Scientist: What surface does this nanobody cover on its target, a response regulator receiver domain-containing protein from Chitinophaga?

Colleague: Mainly a helix with exposed hydrophobic and acidic side chains, plus neighboring loops. All structures and outcomes here are computed, not measured.

Scientist: The target sequence is MKKKILIVEDEFIVAEDIQLTLQRAGYEVTDIAISVPAAIQSINDRLPELVLLDIFLQGPESGLELGKELDSRAIPFIYLTANNNPQIQAAARRTNPKAFMAKPFRDKDLLANVQRALLAP

The starting nanobody is QVQLVESGGGLVQAGGSLRLSCAASGSTSIFKIMGWYRQAPGKQRDFLAVIHIDGSTRYADSVKGRFTISRDNAKNTAYLQMNSLKVEDTAVYYCAAYGSSYGGKLYWGQGTQVTVSS

The predicted pose of the binder on its target:
């Protein structure tokens, strides 16, 4: 069965690009969620094996809030970030993500991080 | 510096057609993905369609079957063919472009007005 991935990204054109890259590589994308409440509802509907999560969803630091929730549920996730702020990165590391991926990223780098995150217990 | 310039907007009667163009200037690379959005007064910007560099496409349900996105990679240009236009399609139409070779930035055009009269 295909590994299930949730994309949490509020900019649809970016999320669509990620979705097509993952689908072509043989992954199933369960949903594209644009907010924390939508992401949580989507997780409750279909449990993903990995979440790709933009730290800066619409409005304030809601990506870190979701990261804390994913950590508490033991759901693996990777942060996507364009921000190099050390304070934000330190807070993000405390949520135990599988990886950080700086935007922009290449398709091969996305796929390599996804594969690694799905293999690591 | 990359700029997206939309053209082809205007006034059209309901049931009519328009073709929008979005030309990218100042680019040394072809965008991985280009798309169209629209914004009606007082509403959020709505997604309409995207097209990848390989020609694969995705449409919003509201325009599927009426709108067709295409691109000319040699010209770094995207097009939106809009058929069977309705008064509800009246909006400012925005081109968007995204690609990793452009530093992960999402570029927006200035927008072009489309007005559909009954």
């Amino acid at each position: 069965m295909k590994k299930k991935i949730l994309i949490v990204e509020d900019e649809f054109i970016v999320a669509e690009d990620i979705q097509l890259t993952l689908q072509r590589a043989g992954y199933e994308v369960t949903d594209i969620a644009i907010s924390v409440p939508a992401a949580i509802q989507s997780i409750n509907d279909r449990l993903p094996e990995l979440v790709l999560l933009d730290i800066f969803l619409q409005g304030p630091e809601s990506g870190l809030e979701l990261g804390k929730e994913l950590d508490s549920r033991a759901i693996p996730f990777i942060y996507l970030t364009a921000n190099n702020n050390p304070q934000i990165q330190a807070a993000a590391r405390r949520t135990n993500p599988k990886a950080f991926m700086a935007k922009p990223f290449r398709d091969k780098d996305l796929l390599a991080n996804v594969q690694r995150a799905l293999l690591a217990p | 510096q990359v700029q997206l310039v939309e053209s082809g907007g205007g006034l059209v009667q309901a049931g009519g057609s328009l073709r929008l163009s979005c030309a990218a200037s100042g680019s040394t690379s072809i965008f991985k993905i280009m798309g169209w959005y629209r914004q009606a007064p007082g509403k959020q910007r709505d997604f309409l369609a995207v097209i990848h560099i390989d020609g694969s496409t995705r449409y919003a349900d509201s325009v599927k079957g009426r709108f067709t996105i295409s691109r000319d990679n040699a010209k770094n240009t995207a097009y939106l063919q809009m058929n069977s236009l309705k008064v509800e399609d009246t909006a400012v139409y925005y081109c968007a472009a995204y690609g990793s070779s452009y530093g992960g930035k999402l570029y927006w055009g200035q927008g072009t007005q489309v007005t559909v009269s009954s």

Numbering is sequential along each chain, and substitutions are always in the binder. The first mutant changes glycine 103 to glutamate and leucine 106 to valine in CDR3. The glycine grazes target Pro104, and the leucine rests against target Glu11 and Ile13. What happens?

Colleague: It ranks higher and becomes the baseline. Binder Val106 keeps only the Ile13 contact and Glu103 still grazes Pro104, so the contacts don't explain the gain.

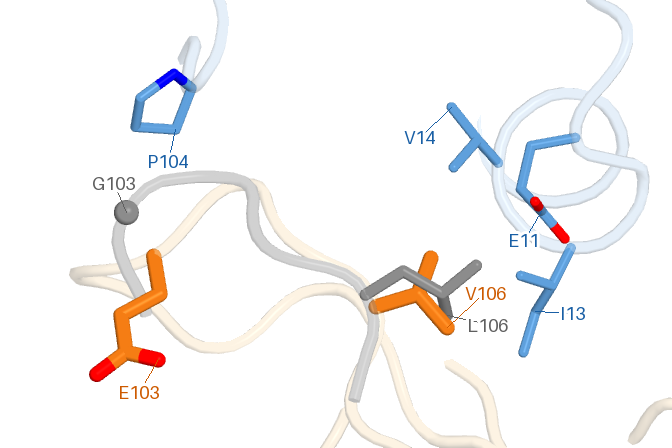
Leucine 106 to valine and glycine 103 to glutamate near target Glu11, Ile13, Val14 and Pro104, with old side chains gray, new ones orange and target residues blue. These views use one predicted model apiece and draw its polar contacts as dashes; the discussion ignores those that don't recur across predictions.

Scientist: Next come isoleucine 33 to valine, aspartate 54 to serine and glycine 104 to proline. In CDR1, Ile33 contacts target Ile13, Glu16 and Asp17; in CDR2, Asp54 forms a salt bridge with target Arg24; the glycine brushes target Pro104.

Colleague: Predicted binding is far worse, with no reliable pose. Proline may constrain CDR3, but the three effects can't be separated.

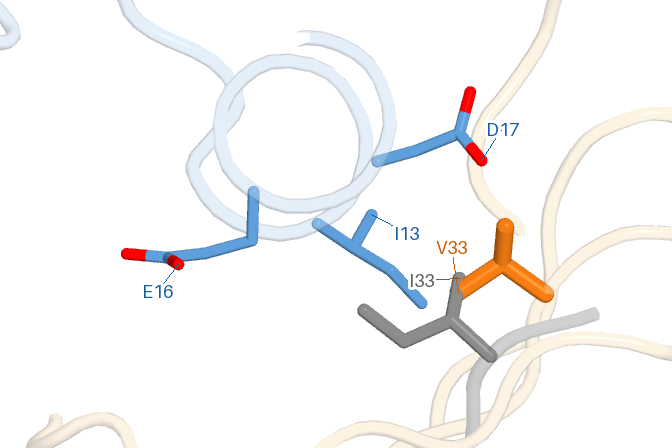
Isoleucine 33 to valine beside target Ile13, Glu16 and Asp17.

Scientist: What about isoleucine 33 to tryptophan, aspartate 54 to glutamine and arginine 58 to tyrosine? Binder Arg58 forms a salt bridge with target Glu16.

Colleague: This ranks far lower, and its placement is uncertain. Removing the charged partners of target Glu16 and Arg24 may contribute.

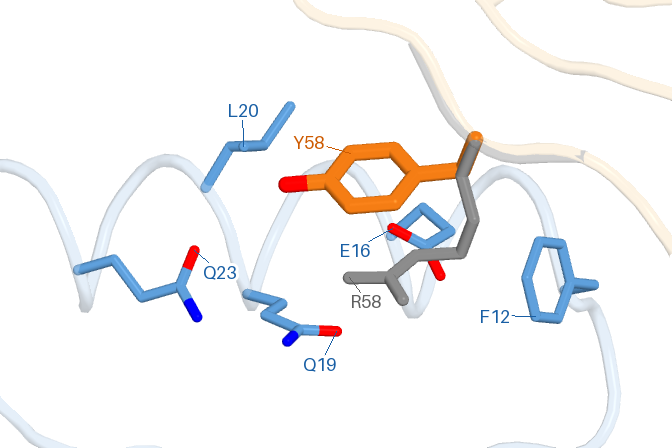
Arginine 58 to tyrosine, overlaid on the earlier pose, near target Phe12, Glu16 and Gln19.

Scientist: And isoleucine 33 to tyrosine with arginine 58 to glutamine, both replacing neighbors of target Glu16?

Colleague: The pair is expected to reduce affinity sharply, and no dependable pose emerges. Glutamine lacks the charge to complement Glu16, though neither substitution is isolated.

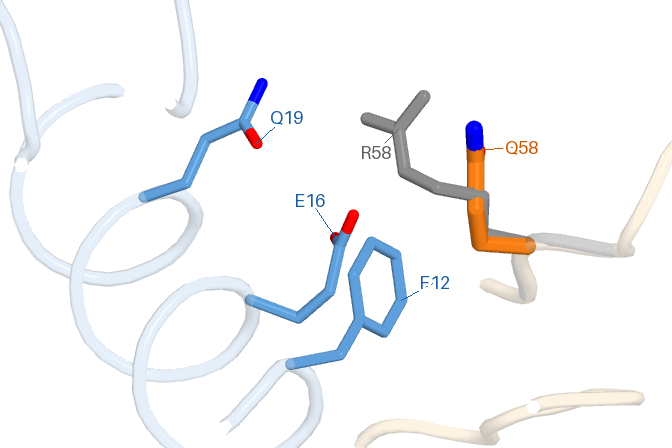
Arginine 58 to glutamine, overlaid on the earlier pose, near target Phe12, Glu16 and Gln19.

Scientist: How does valine 50 to serine fare alone? This CDR2 valine lies against target Glu16.

Colleague: It ranks lower, without a trustworthy pose. In this background, the valine's bulk may help seat the binder.

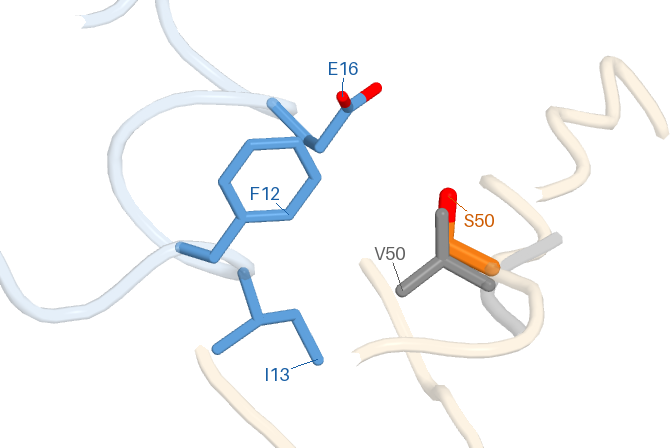
Valine 50 to serine near target Phe12, Ile13 and Glu16.

Scientist: What about serine 100 to glycine, where the CDR3 serine has no lasting target contact?

Colleague: That is expected to enhance affinity, and it joins the baseline. The glycine grazes target Asp17. Binder Ser101 gains a backbone hydrogen bond with target Phe105, and binder His52 bonds to target Glu16, although the salt bridge to Arg24 goes. Glycine's flexibility probably lets the loop settle against the target backbone.

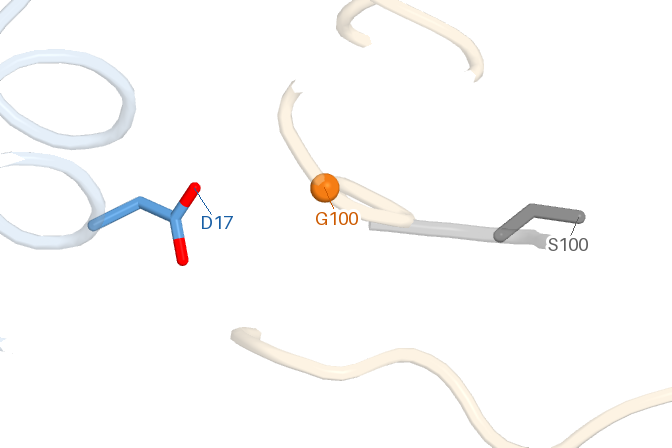
Serine 100 to glycine near target Asp17, with the old binder overlaid on the new pose.

Scientist: Now tyrosine 98 to asparagine and tyrosine 102 to phenylalanine, in CDR3. The first covers target Ile13, Val14 and Asp17; the second shares a backbone bond with target Phe105 and contacts target Arg106.

Colleague: The mutant is predicted to bind much worse. Binder Asn98 bonds to Asp17 but loses Val14. Binder Phe102 lies along target Pro104, Phe105 and Arg106, yet the backbone bonds to Phe105 disappear. The new contacts seem poor compensation.

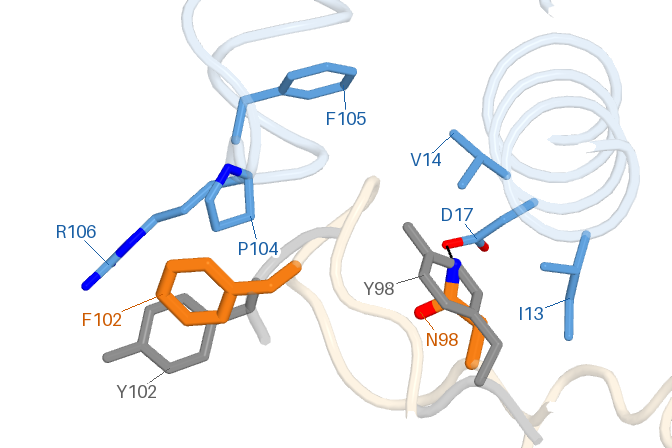
Tyrosine 98 to asparagine and tyrosine 102 to phenylalanine near target Ile13, Val14, Asp17 and Phe105.

Scientist: Suppose we change tyrosine 98 to leucine, glutamate 103 to tyrosine and glycine 104 to valine. The last two only skim target Pro104.

Colleague: It ranks far lower. Binder Leu98 misses target Val14, and Tyr103 makes only glancing contacts. Binder Val104 forms a backbone bond with target Phe105 while Ser101 loses its bonds there, suggesting an unfavorable shift of the loop.

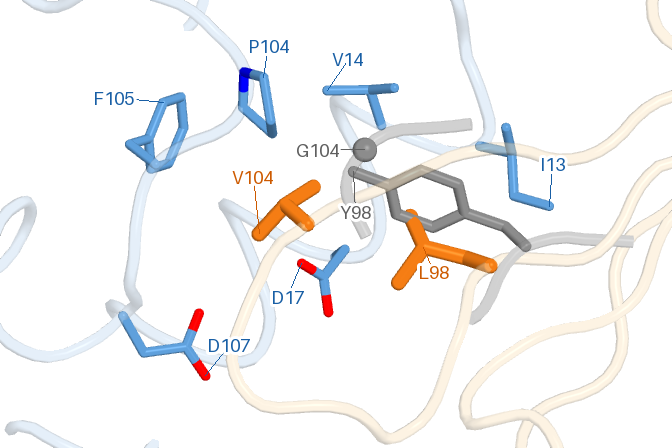
Tyrosine 98 to leucine and glycine 104 to valine near target Ile13, Val14, Asp17 and Phe105.

Scientist: And lysine 32 to serine, isoleucine 33 to leucine and histidine 52 to arginine? The lysine pairs with target Asp17, the isoleucine touches target Ile13 and Asp17, and the histidine meets target Glu16 and Leu20.

Colleague: Predicted binding is much worse, with no credible pose. Losing the lysine's salt bridge is one possible cause.

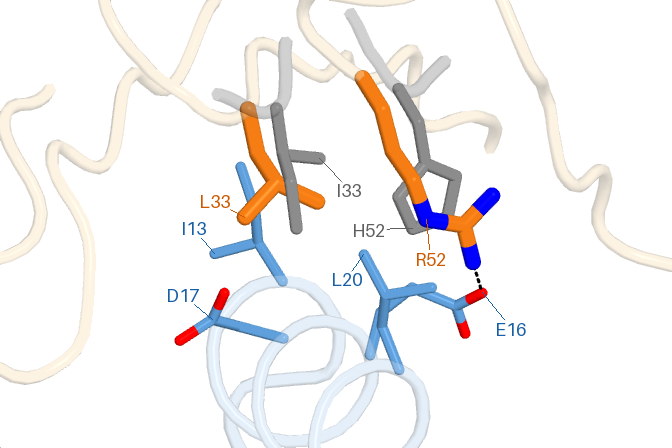
Histidine 52 to arginine and isoleucine 33 to leucine near target Ile13, Glu16, Asp17 and Leu20.

Scientist: What of tyrosine 98 to arginine, over target Ile13, Val14 and Asp17, with glutamate 103 to serine, beside target Pro104?

Colleague: They are expected to reduce affinity greatly, and the pose is unresolved. Arginine could suit Asp17, but its charge may sit poorly on the hydrophobic pair.

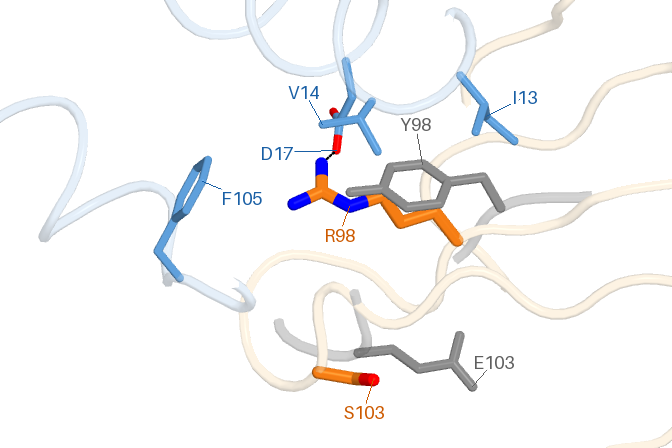
Tyrosine 98 to arginine and glutamate 103 to serine near target Ile13, Val14, Asp17 and Phe105.

Scientist: And tyrosine 98 to glycine alone, at that same patch?

Colleague: It ranks far lower. Glycine just reaches target Ile13, and binder Ser101 loses its backbone bond with target Phe105. This isolates the tyrosine, whose ring apparently covers the patch and may brace CDR3.

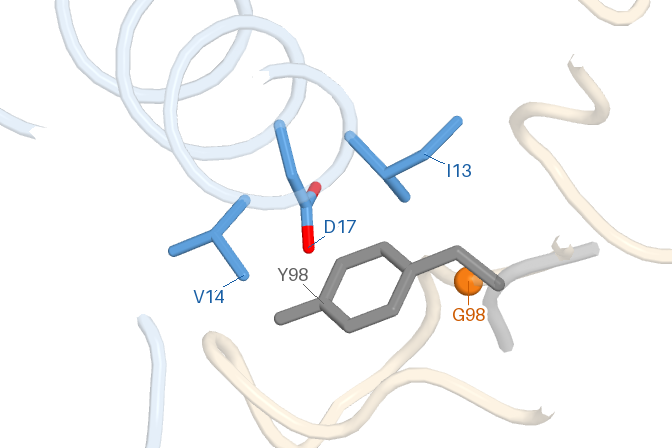
Tyrosine 98 to glycine near target Ile13, Val14 and Asp17.

Scientist: Next are methionine 34 to tryptophan, in CDR1, and glycine 100 to lysine. The old residues lightly touch target Ile13 and Asp17, respectively.

Colleague: This mutant is predicted to bind worse. The tryptophan still only brushes Ile13, the lysine finds no steady partner, and binder His52 trades target Glu16 for Asp17. Giving up glycine's flexibility may be the cost.

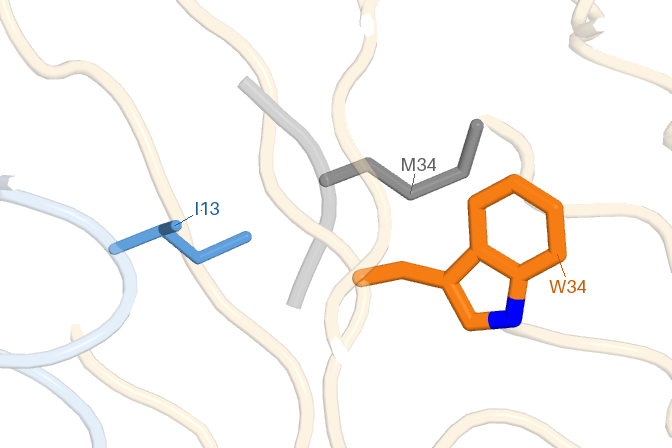
Methionine 34 to tryptophan near target Ile13.

Scientist: What does valine 50 to serine do in the present baseline, where the valine contacts target Ile13 and Glu16?

Colleague: It ranks about the same, so the baseline stays. The serine hydrogen-bonds to Glu16 as binder His52 lets go, and binder Arg58 bonds to target Gln19. These exchanges seem to balance, so the substitution's effect depends on its background.

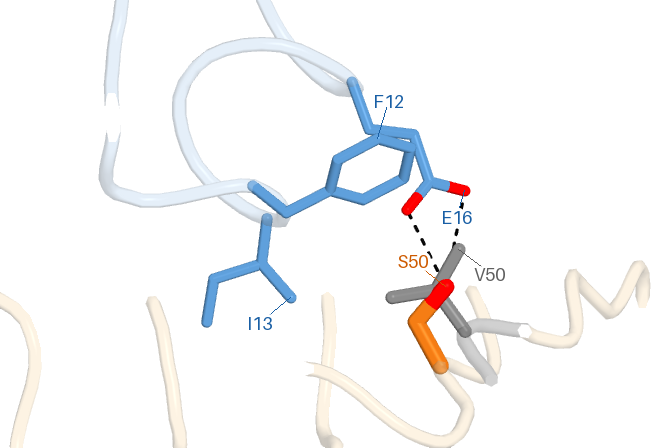
Valine 50 to serine beside target Phe12, Ile13 and Glu16.

Scientist: How about valine 50 to alanine, glycine 100 to histidine and glycine 104 to lysine? The glycines skim target Asp17 and Pro104, respectively.

Colleague: That ranks much lower, with no convincing pose. Replacing both glycines may hinder the bending of CDR3.

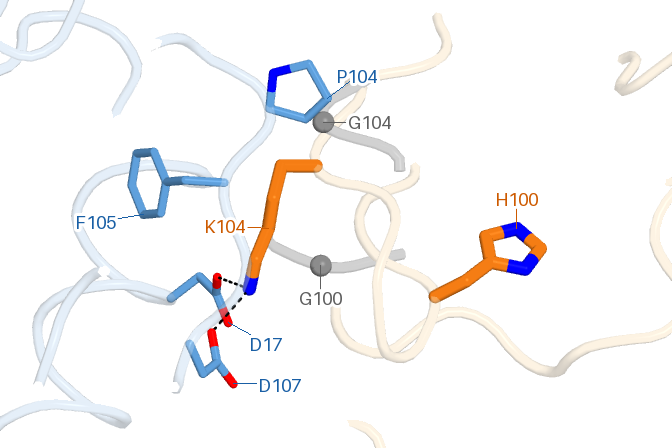
Glycine 104 to lysine and glycine 100 to histidine near target Asp17, Pro104, Phe105 and Asp107.

Scientist: And just glycine 104 to histidine, next to target Pro104?

Colleague: Expected affinity is greatly reduced, and the binder can't be placed reliably. Since proline, valine and lysine here also appear in much lower-ranking mutants, the position probably needs glycine's small size or backbone freedom.

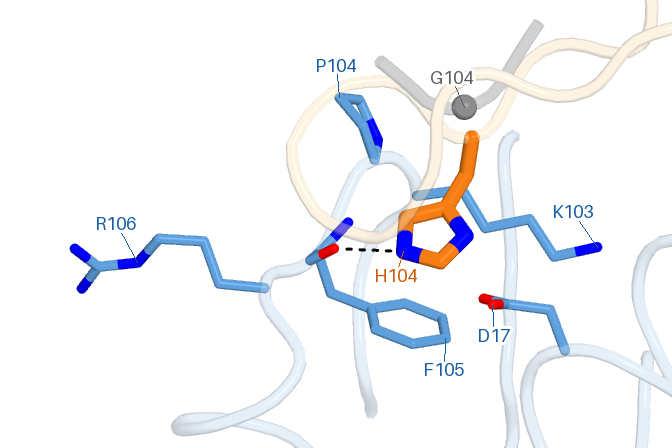
Glycine 104 to histidine near target Asp17, Pro104 and Phe105.

Scientist: Consider isoleucine 33 to tyrosine, valine 50 to serine and tyrosine 102 to valine. The first two old residues share target Ile13 and touch Asp17 and Glu16, respectively; the third meets target Phe105 and Arg106.

Colleague: This is predicted to bind better and becomes the baseline. Binder Tyr33 spans Ile13, Glu16 and Asp17 and hydrogen-bonds to Asp17. Binder Ser50 bonds to Glu16, and Val102 keeps the backbone bond with Phe105. Tyr33 appeared in a much lower-ranking mutant earlier, so the smaller serine, retained Arg58 or altered CDR3 may accommodate it. No single substitution can take the credit.

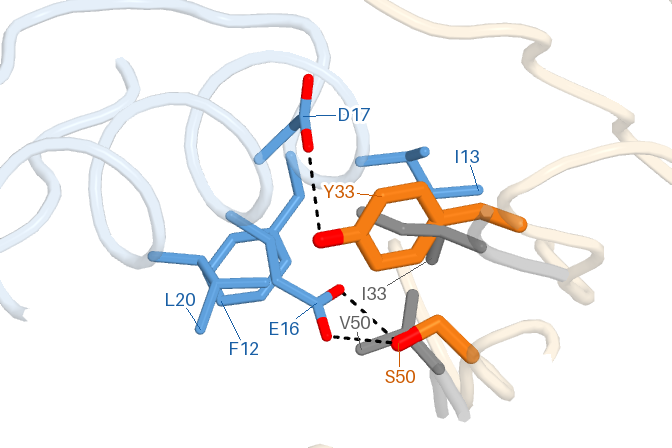
Isoleucine 33 to tyrosine and valine 50 to serine near target Ile13, Glu16 and Asp17.

Scientist: What about tyrosine 33 to aspartate, serine 101 to asparagine and valine 106 to leucine? The tyrosine bonds to target Asp17, the serine to target Phe105 and Asp107, and the valine brushes target Val14.

Colleague: It ranks far lower, with no secure pose. Aspartate may be repelled by target Glu16 and Asp17, and asparagine may disturb the serine's bonds.

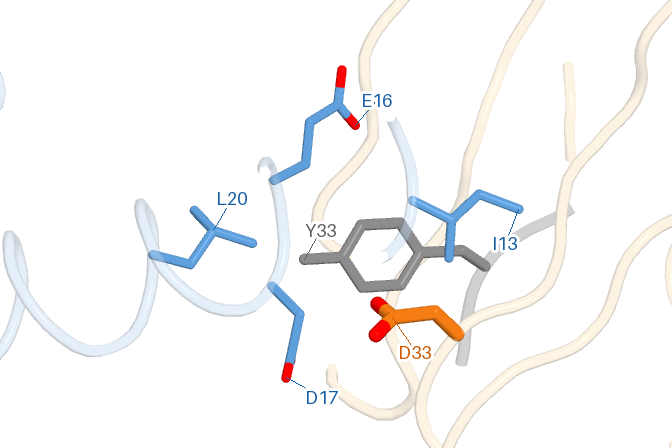
Tyrosine 33 to aspartate near target Ile13, Glu16, Asp17 and Leu20.

Scientist: Which design comes out best overall?

Colleague: The one that adds Tyr33, Ser50, Gly100, Val102, Glu103 and Val106 to the starting nanobody. It ranks far higher than the start, with a confidently predicted interface.

Its sequence is QVQLVESGGGLVQAGGSLRLSCAASGSTSIFKYMGWYRQAPGKQRDFLASIHIDGSTRYADSVKGRFTISRDNAKNTAYLQMNSLKVEDTAVYYCAAYGGSVEGKVYWGQGTQVTVSS

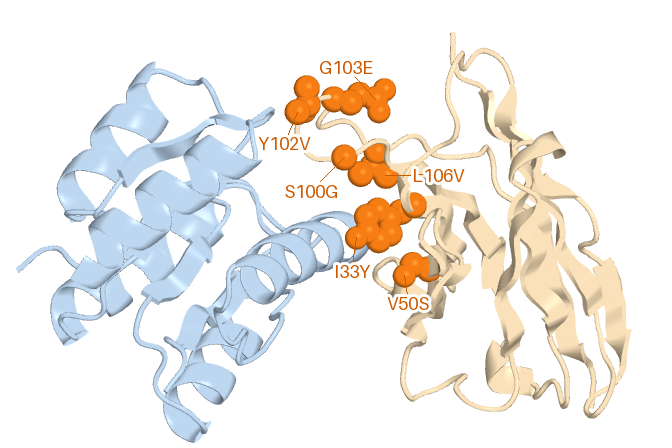
The final complex, with the target pale blue, the binder pale orange and side chains differing from the start as orange spheres.

Scientist: So what does this target want from a binder?

Colleague: The predictions favor aromatic cover for target Phe12, Ile13 and Val14, from binder Tyr98 and framework residues Tyr37 and Phe47. They favor positive charges and hydrogen-bond donors around target Glu16 and Asp17: binder Lys32 and Arg58, with Tyr33 and Ser50 in combination. CDR3 does best with glycines at 100 and 104, and with Ser101 and Val102 bonding to the backbone of target Phe105. They disfavor replacing Tyr98 or adding bulk at 104 and, less certainly, removing those positive charges or placing an acid at 33.